# Tuning a minibinder against a MarR family regulator

The starting design was an 83-residue helical minibinder that lay against a DNA-binding MarR family transcriptional regulator from Sphingomonadales, mainly through its first and fourth helices. All structures and binding effects here were computed, not measured.

Target sequence: MSDASLSGWMRALVGYVRSGEPDLTNRQMALLMIVYLTPGPHTVRGLARVLGVSKPVVTRALNTLGALGYLRRERDQDDRRNVFVVRTSSGADFLEGFKRNIRGSERGGDRDPDRRPALGQLAHAHR

Starting binder: SERYVLAFAAAAVAFDTGDDDRLRRRLRALGFSDEEIEEIVEATRLSRRVNAAFRRRGGRRFYPFFIPHQLGVLDEIARRRAQ

In silico complex, binder last:
């Protein structure tokens, strides 16, 4: 692990801690990113399959993310056992703030081109 | 497409469970090479070790290192593919 790589990770971590945003578990963050960054529709059943975890694990994560306002659940009118998971403006704002923290967003004159945020690179890689 | 988001999600599950063989299988299904797969697995193992050290010191469940580290690994893989 290079010093430059470690320094970038440290800055992203410190930026996230300083942001005051809630500490999410890895599964909560992964679930949030799947819902916002992959095509829908998303269901509790589908997310459990994609993550390779049980539906109760997804439900617990959704309870926390829902309480934070980052996701919403809607019952499927055609199949009451099926629950859609939908985006909110608050969740979108959280991820935009997270992306800015990774990019080191207030570098007006800073010319360090090798400090690209991973989220931005992931979006670019899918073009 | 969505393959890098799904790779991150698979690594996040493996970070919590320790099931690296399942991570390998999922990454292979997503089309990653054996070299890329082992790089992601090793990064996940490193992140777990660092997080365990933080927990011992703070006594909290806190994942301060995994997210930016794992995204950095995926960024490096994508960059090498562009060469």
């Amino acid at each position: 692990m290079s010093d430059a790589s470690l320094s970038g990770w440290m800055r992203a971590l410190v930026g996230y801690v300083r942001s005051g945003e809630p500490d999410l578990t890895n599964r909560q963050m992964a679930l949030l990113m799947i819902v916002y960054l992959t095509p829908g529709p998303h269901t509790v059943r589908g997310l459990a399959r994609v993550l390779g975890v049980s539906k109760p694990v997804v439900t617990r994560a959704l309870n926390t993310l829902g309480a934070l306002g980052y996701l919403r659940r809607e019952r499927d009118q055609d199949d009451r056992r099926n629950v859609f998971v939908v985006r909110t403006s608050s969740g979108a704002d959280f991820l935009e703030g997270f992306k800015r923290n990774i990019r080191g967003s207030e570098r007006g004159g800073d010319r360090d081109p090798d400090r690209r945020p991973a989220l931005g690179q992931l979006a670019h890689a899918h073009r | 497409s969505e393959r890098y988001v799904l790779a991150f999600a698979a690594a996040a599950v493996a970070f919590d469970t320790g099931d690296d063989d399942r991570l390998r299988r999922r990454l292979r299904a997503l089309g990653f090479s054996d070299e890329e797969i082992e790089e992601i697995v090793e990064a996940t193992r490193l992140s777990r070790r660092v997080n365990a050290a933080f927990r011992r010191r703070g006594g909290r469940r806190f994942y301060p290192f995994f997210i930016p580290h794992q995204l950095g690994v995926l960024d490096e893989i994508a960059r090498r593919r562009a060469q």

In binder helix 1, Val5, Phe8 and Ala9 covered a greasy patch around target Met33 and Ile34, while binder Asp16 formed a salt bridge with target Arg27. Helix 4 faced target Trp9, Ala12, Met29 and Phe98. Each variant was compared with its parent sequence, the best binder up to that point.

## 1. Position 12

The first variant had serine in place of Ala12, which rested against target Asn26. Predicted affinity decreased, and the model found no reliable pose. Even a small hydroxyl may be costly where a methyl group fits snugly.

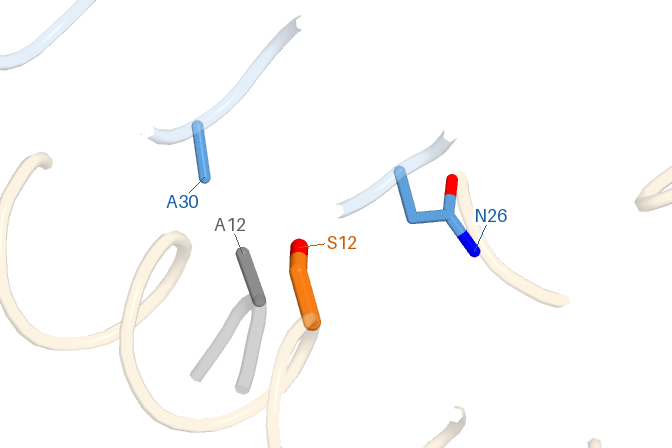
Serine in place of Ala12 near target Asn26 and Ala30, with the old side chain gray, the new one orange and target residues blue. Throughout, dashed lines are the polar contacts of just the one model drawn; the text goes by what most predictions agree on, which may be fewer bonds.

## 2. Positions 9 and 15

Glycine went in place of Ala9 and leucine in place of Phe15, which had touched target Ile34 and Asn26, respectively. The pair was predicted to impair binding. No dependable complex emerged; lost packing or a helix loosened by glycine could have been responsible.

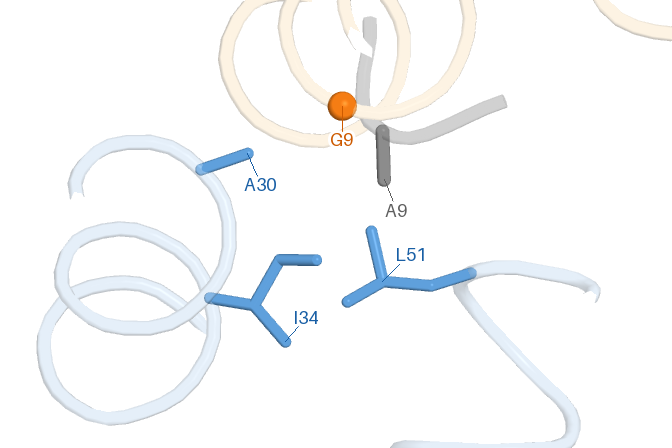
Glycine in place of Ala9, with target Ala30, Ile34 and Leu51.

## 3. Positions 6 and 12

This variant carried phenylalanine in place of Leu6, which grazed target Val50, and glutamine in place of Ala12, beside target Asn26. By the model, it was less likely to bind. Its placement was uncertain, perhaps because one of the larger side chains crowded the interface.

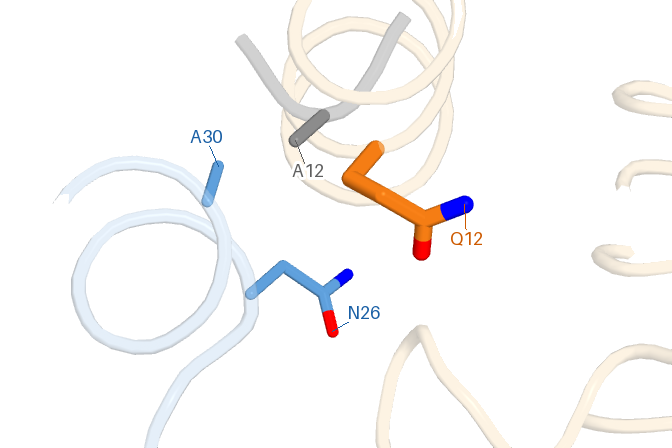
Glutamine in place of Ala12, with target Asn26 and Ala30.

## 4. Positions 12 and 26

Tyrosine in place of Ala12, next to target Asn26, came with phenylalanine in place of Arg26, which hydrogen-bonded to the backbone of target Val50 and Leu51. The predicted effect was negative, with no trustworthy pose. Tyrosine may have been too bulky, and phenylalanine could not supply those bonds.

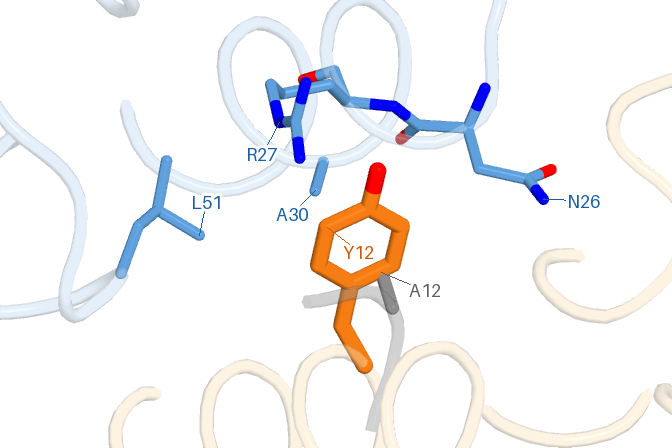
Tyrosine in place of Ala12, with target Asn26, Arg27, Ala30 and Leu51.

## 5. Position 75

Asparagine went in place of Asp75, which only brushed target Gln121. Predicted affinity was about the same, so the parent sequence stayed. The amide hydrogen-bonded to the backbone of target Ala118 and Leu122, but binder Pro68 lost contact with target Ala12, possibly offsetting the gain.

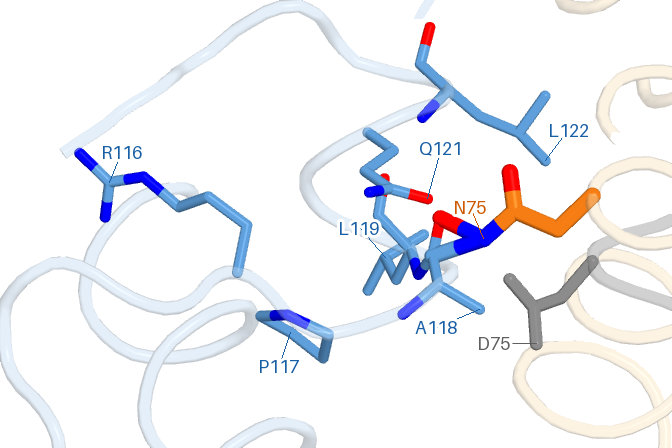
Asparagine in place of Asp75, with target Ala118, Gln121 and Leu122.

## 6. Positions 22 and 69

Proline went in place of Arg22, which bonded to the backbone of target Gly52, and arginine in place of His69, which leaned on target Trp9. Predicted affinity was lower, and the pose was unresolved. Proline may have disrupted helix 2, or the new charge may have suited the tryptophan's surroundings poorly.

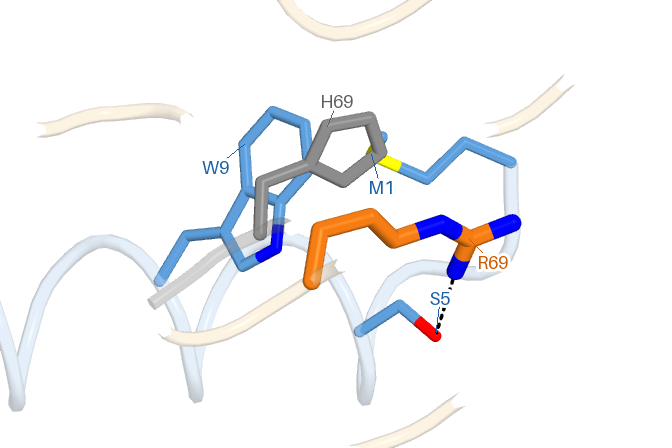
Arginine in place of His69, with target Met1, Ser5 and Trp9.

## 7. Position 62

Next came leucine in place of Phe62, a loop residue lying on target Val17. The predicted effect was neutral, and the mutation was not kept. Leucine made no consistent contact, suggesting that the ring contributed little in this parent sequence.

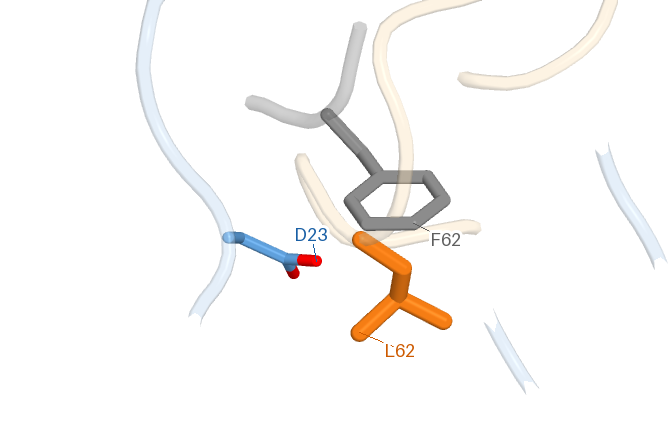
Leucine in place of Phe62 near target Asp23, with the old binder overlaid on the new pose.

## 8. Positions 3 and 12

Lysine in place of Arg3, which had no regular partner, accompanied isoleucine in place of Ala12, against target Asn26. Together they were predicted to impair binding. The model could not place the binder reliably; crowding by the branched isoleucine seemed the likelier cause, though it was not tested alone.

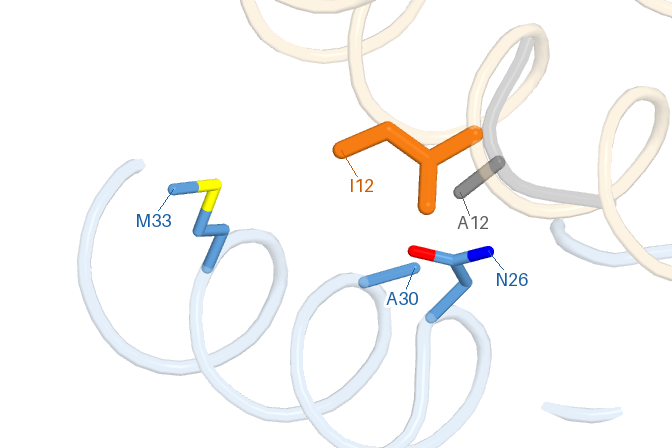
Isoleucine in place of Ala12, with target Asn26, Ala30 and Met33.

## 9. Position 71

This variant put phenylalanine in place of Leu71, a neighbor of target Phe98. Predicted affinity hardly moved, and leucine stayed. The ring met target Ile102, and binder Arg61 gained a salt bridge to target Asp23. Binder Arg22 and Arg26 lost hydrogen bonds to target Gly52 and Leu51, perhaps making it an even trade.

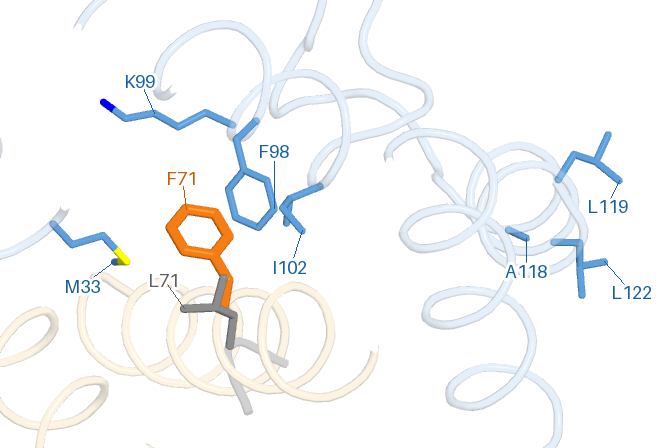
Phenylalanine in place of Leu71, with target Met33, Phe98, Ile102 and Leu122.

## 10. Positions 68 and 69

Valine went in place of Pro68, which touched target Ala12, and isoleucine in place of His69, which touched target Trp9. Predicted affinity increased greatly, and this became the parent sequence.

The pose shifted. Binder Val68 settled against target Trp9 and Leu13, while Ile69 had no lasting contact. Binder Phe62 gained target Leu13, and binder Phe65 left target Trp9. Removing proline may have regularized helix 4 and improved its hydrophobic fit, but neither mutation was isolated.

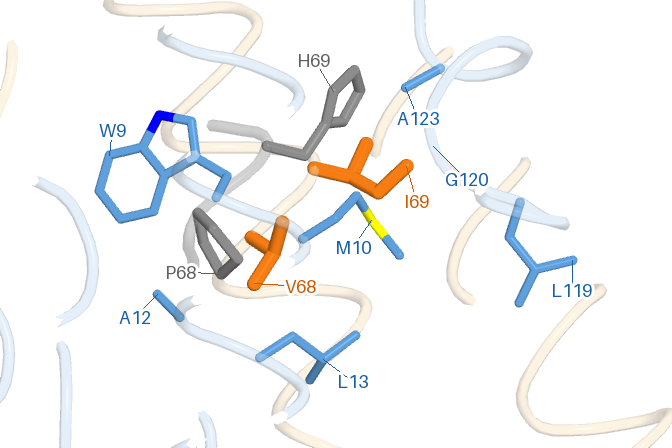
Valine in place of Pro68 and isoleucine in place of His69, with target Trp9, Ala12 and Leu13.

## 11. Positions 9 and 73

Isoleucine in place of Ala9, which sat on target Ile34, was paired with leucine in place of Val73, which had no regular contact. The variant was far less likely to bind, by the model. No credible pose formed, plausibly because extra bulk at position 9 pushed helix 1 away.

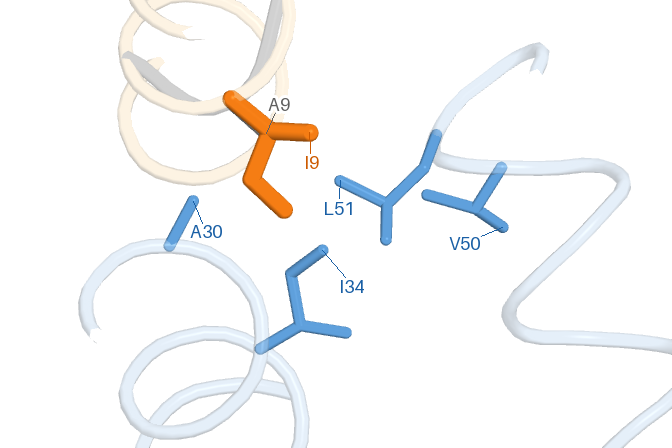
Isoleucine in place of Ala9, overlaid on the parent's pose, with target Ala30, Ile34, Val50 and Leu51.

## 12. Position 76

Tyrosine went in place of Glu76, which lacked a consistent target partner. The predicted effect was negative. The ring merely skimmed target Pro117, and the contacts did not explain the decline.

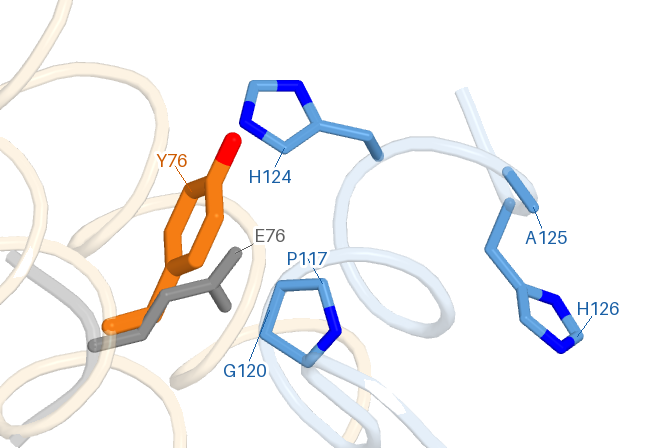
Tyrosine in place of Glu76, with target Pro117, Gly120 and His124.

## 13. Positions 64 and 72

This variant had tyrosine in place of Pro64, which lay against target Tyr16 and Val17, and aspartate in place of Gly72, which grazed target Trp9. Predicted affinity decreased.

In a shifted pose, the tyrosine contacted target Ala12, Leu13, Tyr16 and Phe98, hydrogen-bonding to the target's Ala12 backbone and Asn101. The aspartate brushed target Ser5 and Trp9. The displacement, or a charge beside a hydrophobic surface, may have outweighed the added contacts.

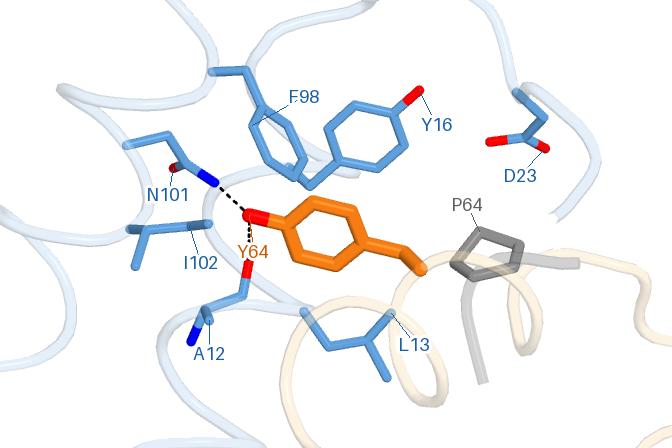
Tyrosine in place of Pro64, with target Ala12, Leu13, Tyr16, Phe98 and Asn101.

## 14. Positions 26 and 46

Alanine went in place of Arg26, which bonded to the backbone of target Val50 and Leu51, and lysine in place of Leu46, by now without a stable contact. Predicted affinity was much lower.

Alanine found no partner, and lysine scarcely reached target Ala123. The binder shifted, its Phe62 leaving target Leu13 and Val17 and its Tyr63 leaving target Thr25. Losing the arginine anchor was a plausible cause, though lysine could also have unsettled helix 3.

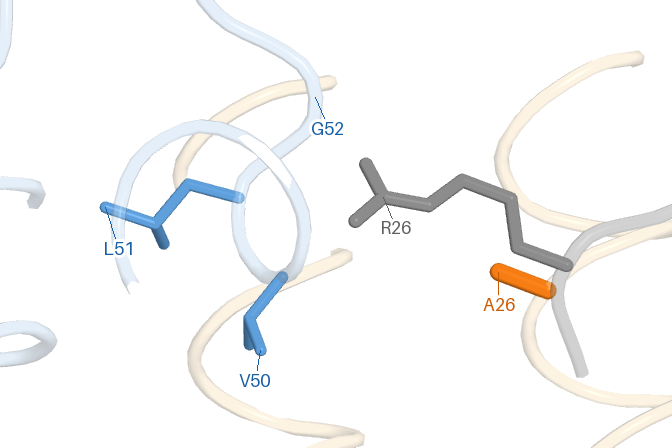
Alanine in place of Arg26, with target Val50, Leu51 and Gly52.

## 15. Position 69

Phenylalanine went in place of Ile69, which had no persistent contact. The mutation was predicted to improve binding and was carried forward. The ring rested on target Met1, so its longer reach probably added nonpolar packing.

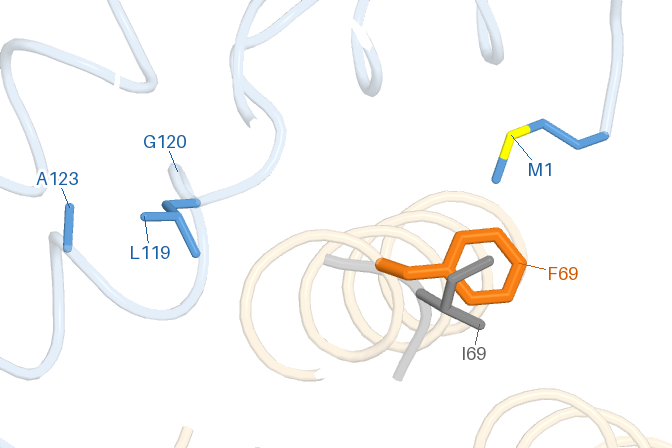
Phenylalanine in place of Ile69, with target Met1, Leu119 and Ala123.

## 16. Position 66

Here tyrosine stood in place of Phe66, which lay on target Asn26. The model made this variant less likely to bind. Tyrosine only grazed that asparagine, although binder Ile67 gained contact with it. The added hydroxyl apparently spoiled the ring's fit.

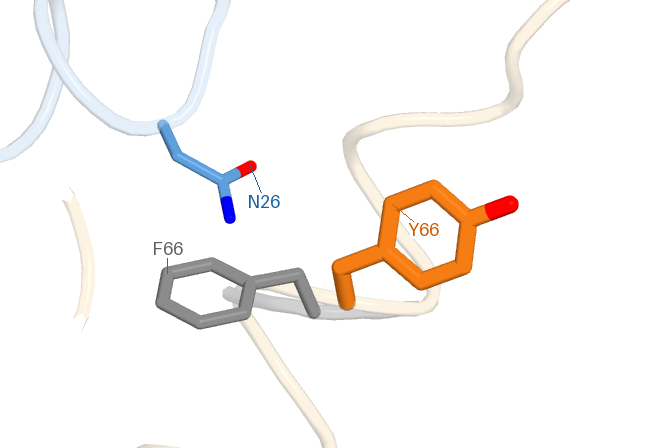
Tyrosine in place of Phe66, with target Asn26.

## 17. Positions 52 and 68

Arginine in place of Ala52, which had no regular contact, came with phenylalanine in place of Val68, then touching target Trp9, Ala12, Leu13 and Tyr16. Predicted affinity was higher, and both mutations entered the parent sequence.

The ring kept those partners and added target Phe98 and Ile102. Binder Pro64 and Phe65 gained target Leu13, and binder Phe69 gained target Leu6. Fuller packing of this hydrophobic pocket was the likely reason, though the arginine, still without a partner, could have helped indirectly.

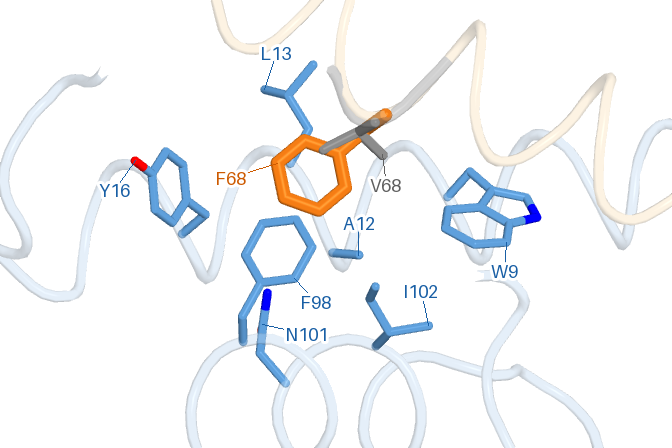
Phenylalanine in place of Val68, with target Trp9, Leu13, Tyr16, Phe98 and Ile102.

## 18. Positions 9 and 13

Isoleucine went in place of Ala9, against target Ile34, and serine in place of Val13, against target Leu51 and Val53. The predicted effect was strongly negative, and no reliable complex formed. Crowding at position 9, lost hydrophobic contact at 13, or both could have been responsible.

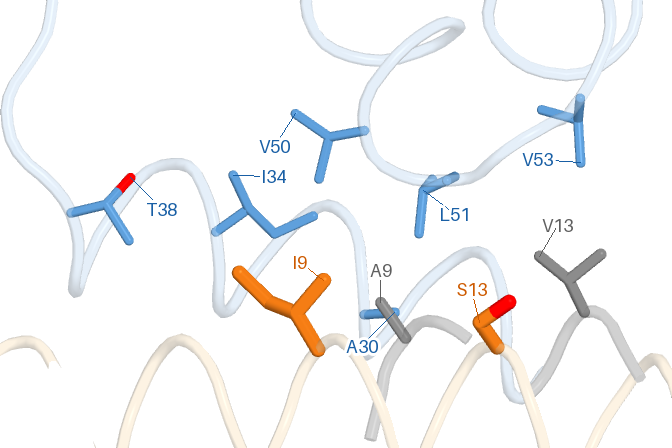
Isoleucine in place of Ala9 and serine in place of Val13, with target Ile34, Leu51 and Val53.

## 19. Positions 2 and 66

Arginine in place of Glu2, which touched target Thr38, joined leucine in place of Phe66, on target Asn26. Predicted affinity decreased sharply.

Arginine kept the threonine contact, but leucine hardly reached the asparagine, which lost binder Tyr63 and gained binder Ile67. Binder Pro64 traded target Leu13 and Val17 for Asp23. Removing the ring may have unseated helix 4, although the charge reversal could also have mattered.

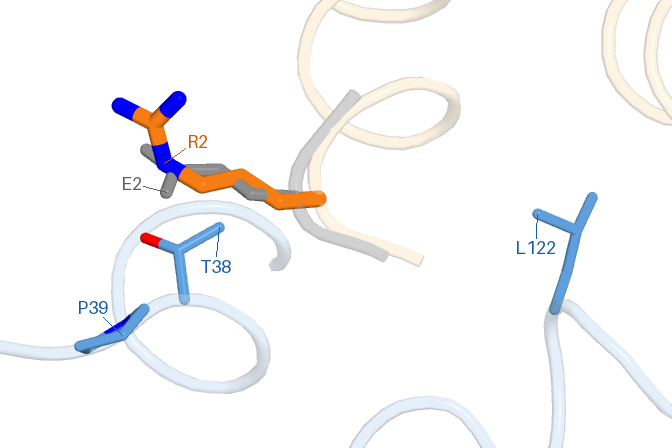
Arginine in place of Glu2, with target Thr38, Pro39 and Leu122.

## The resulting design and what the target wants

Variant 17 was the best overall, with far higher predicted affinity than the start and a confidently modelled interface. It carried arginine in place of Ala52 and phenylalanine in place of both Pro68 and His69.

Final binder: SERYVLAFAAAAVAFDTGDDDRLRRRLRALGFSDEEIEEIVEATRLSRRVNRAFRRRGGRRFYPFFIFFQLGVLDEIARRRAQ

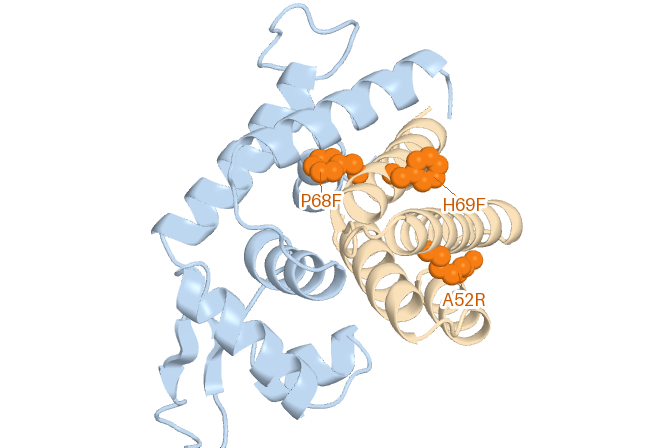
The final complex, with the target pale blue, the binder pale orange and side chains that differ from the start as orange spheres.

On binder helix 4, the predictions favored large hydrophobic side chains: phenylalanine at 68 for the pocket lined by target Trp9, Leu13, Tyr16 and Phe98, and at 69 for target Met1 and Leu6. Binder Ile67 and Leu71 added nonpolar packing, and position 66 did best with phenylalanine against target Asn26.

On binder helix 1, they favored alanine at 9 and 12 within the hydrophobic face formed by Val5, Phe8 and Val13, though only position 12 was tested alone. The best design also kept its Asp16 salt bridge to target Arg27, and arginines at 22 and 26 bonded to the backbone of target residues 50 to 52.

The predictions argued against enlarging those alanines, adding a hydroxyl at 12 or 66, or putting tyrosine at 76. Paired mutations also cautioned against giving up binder Pro64 or either anchoring arginine.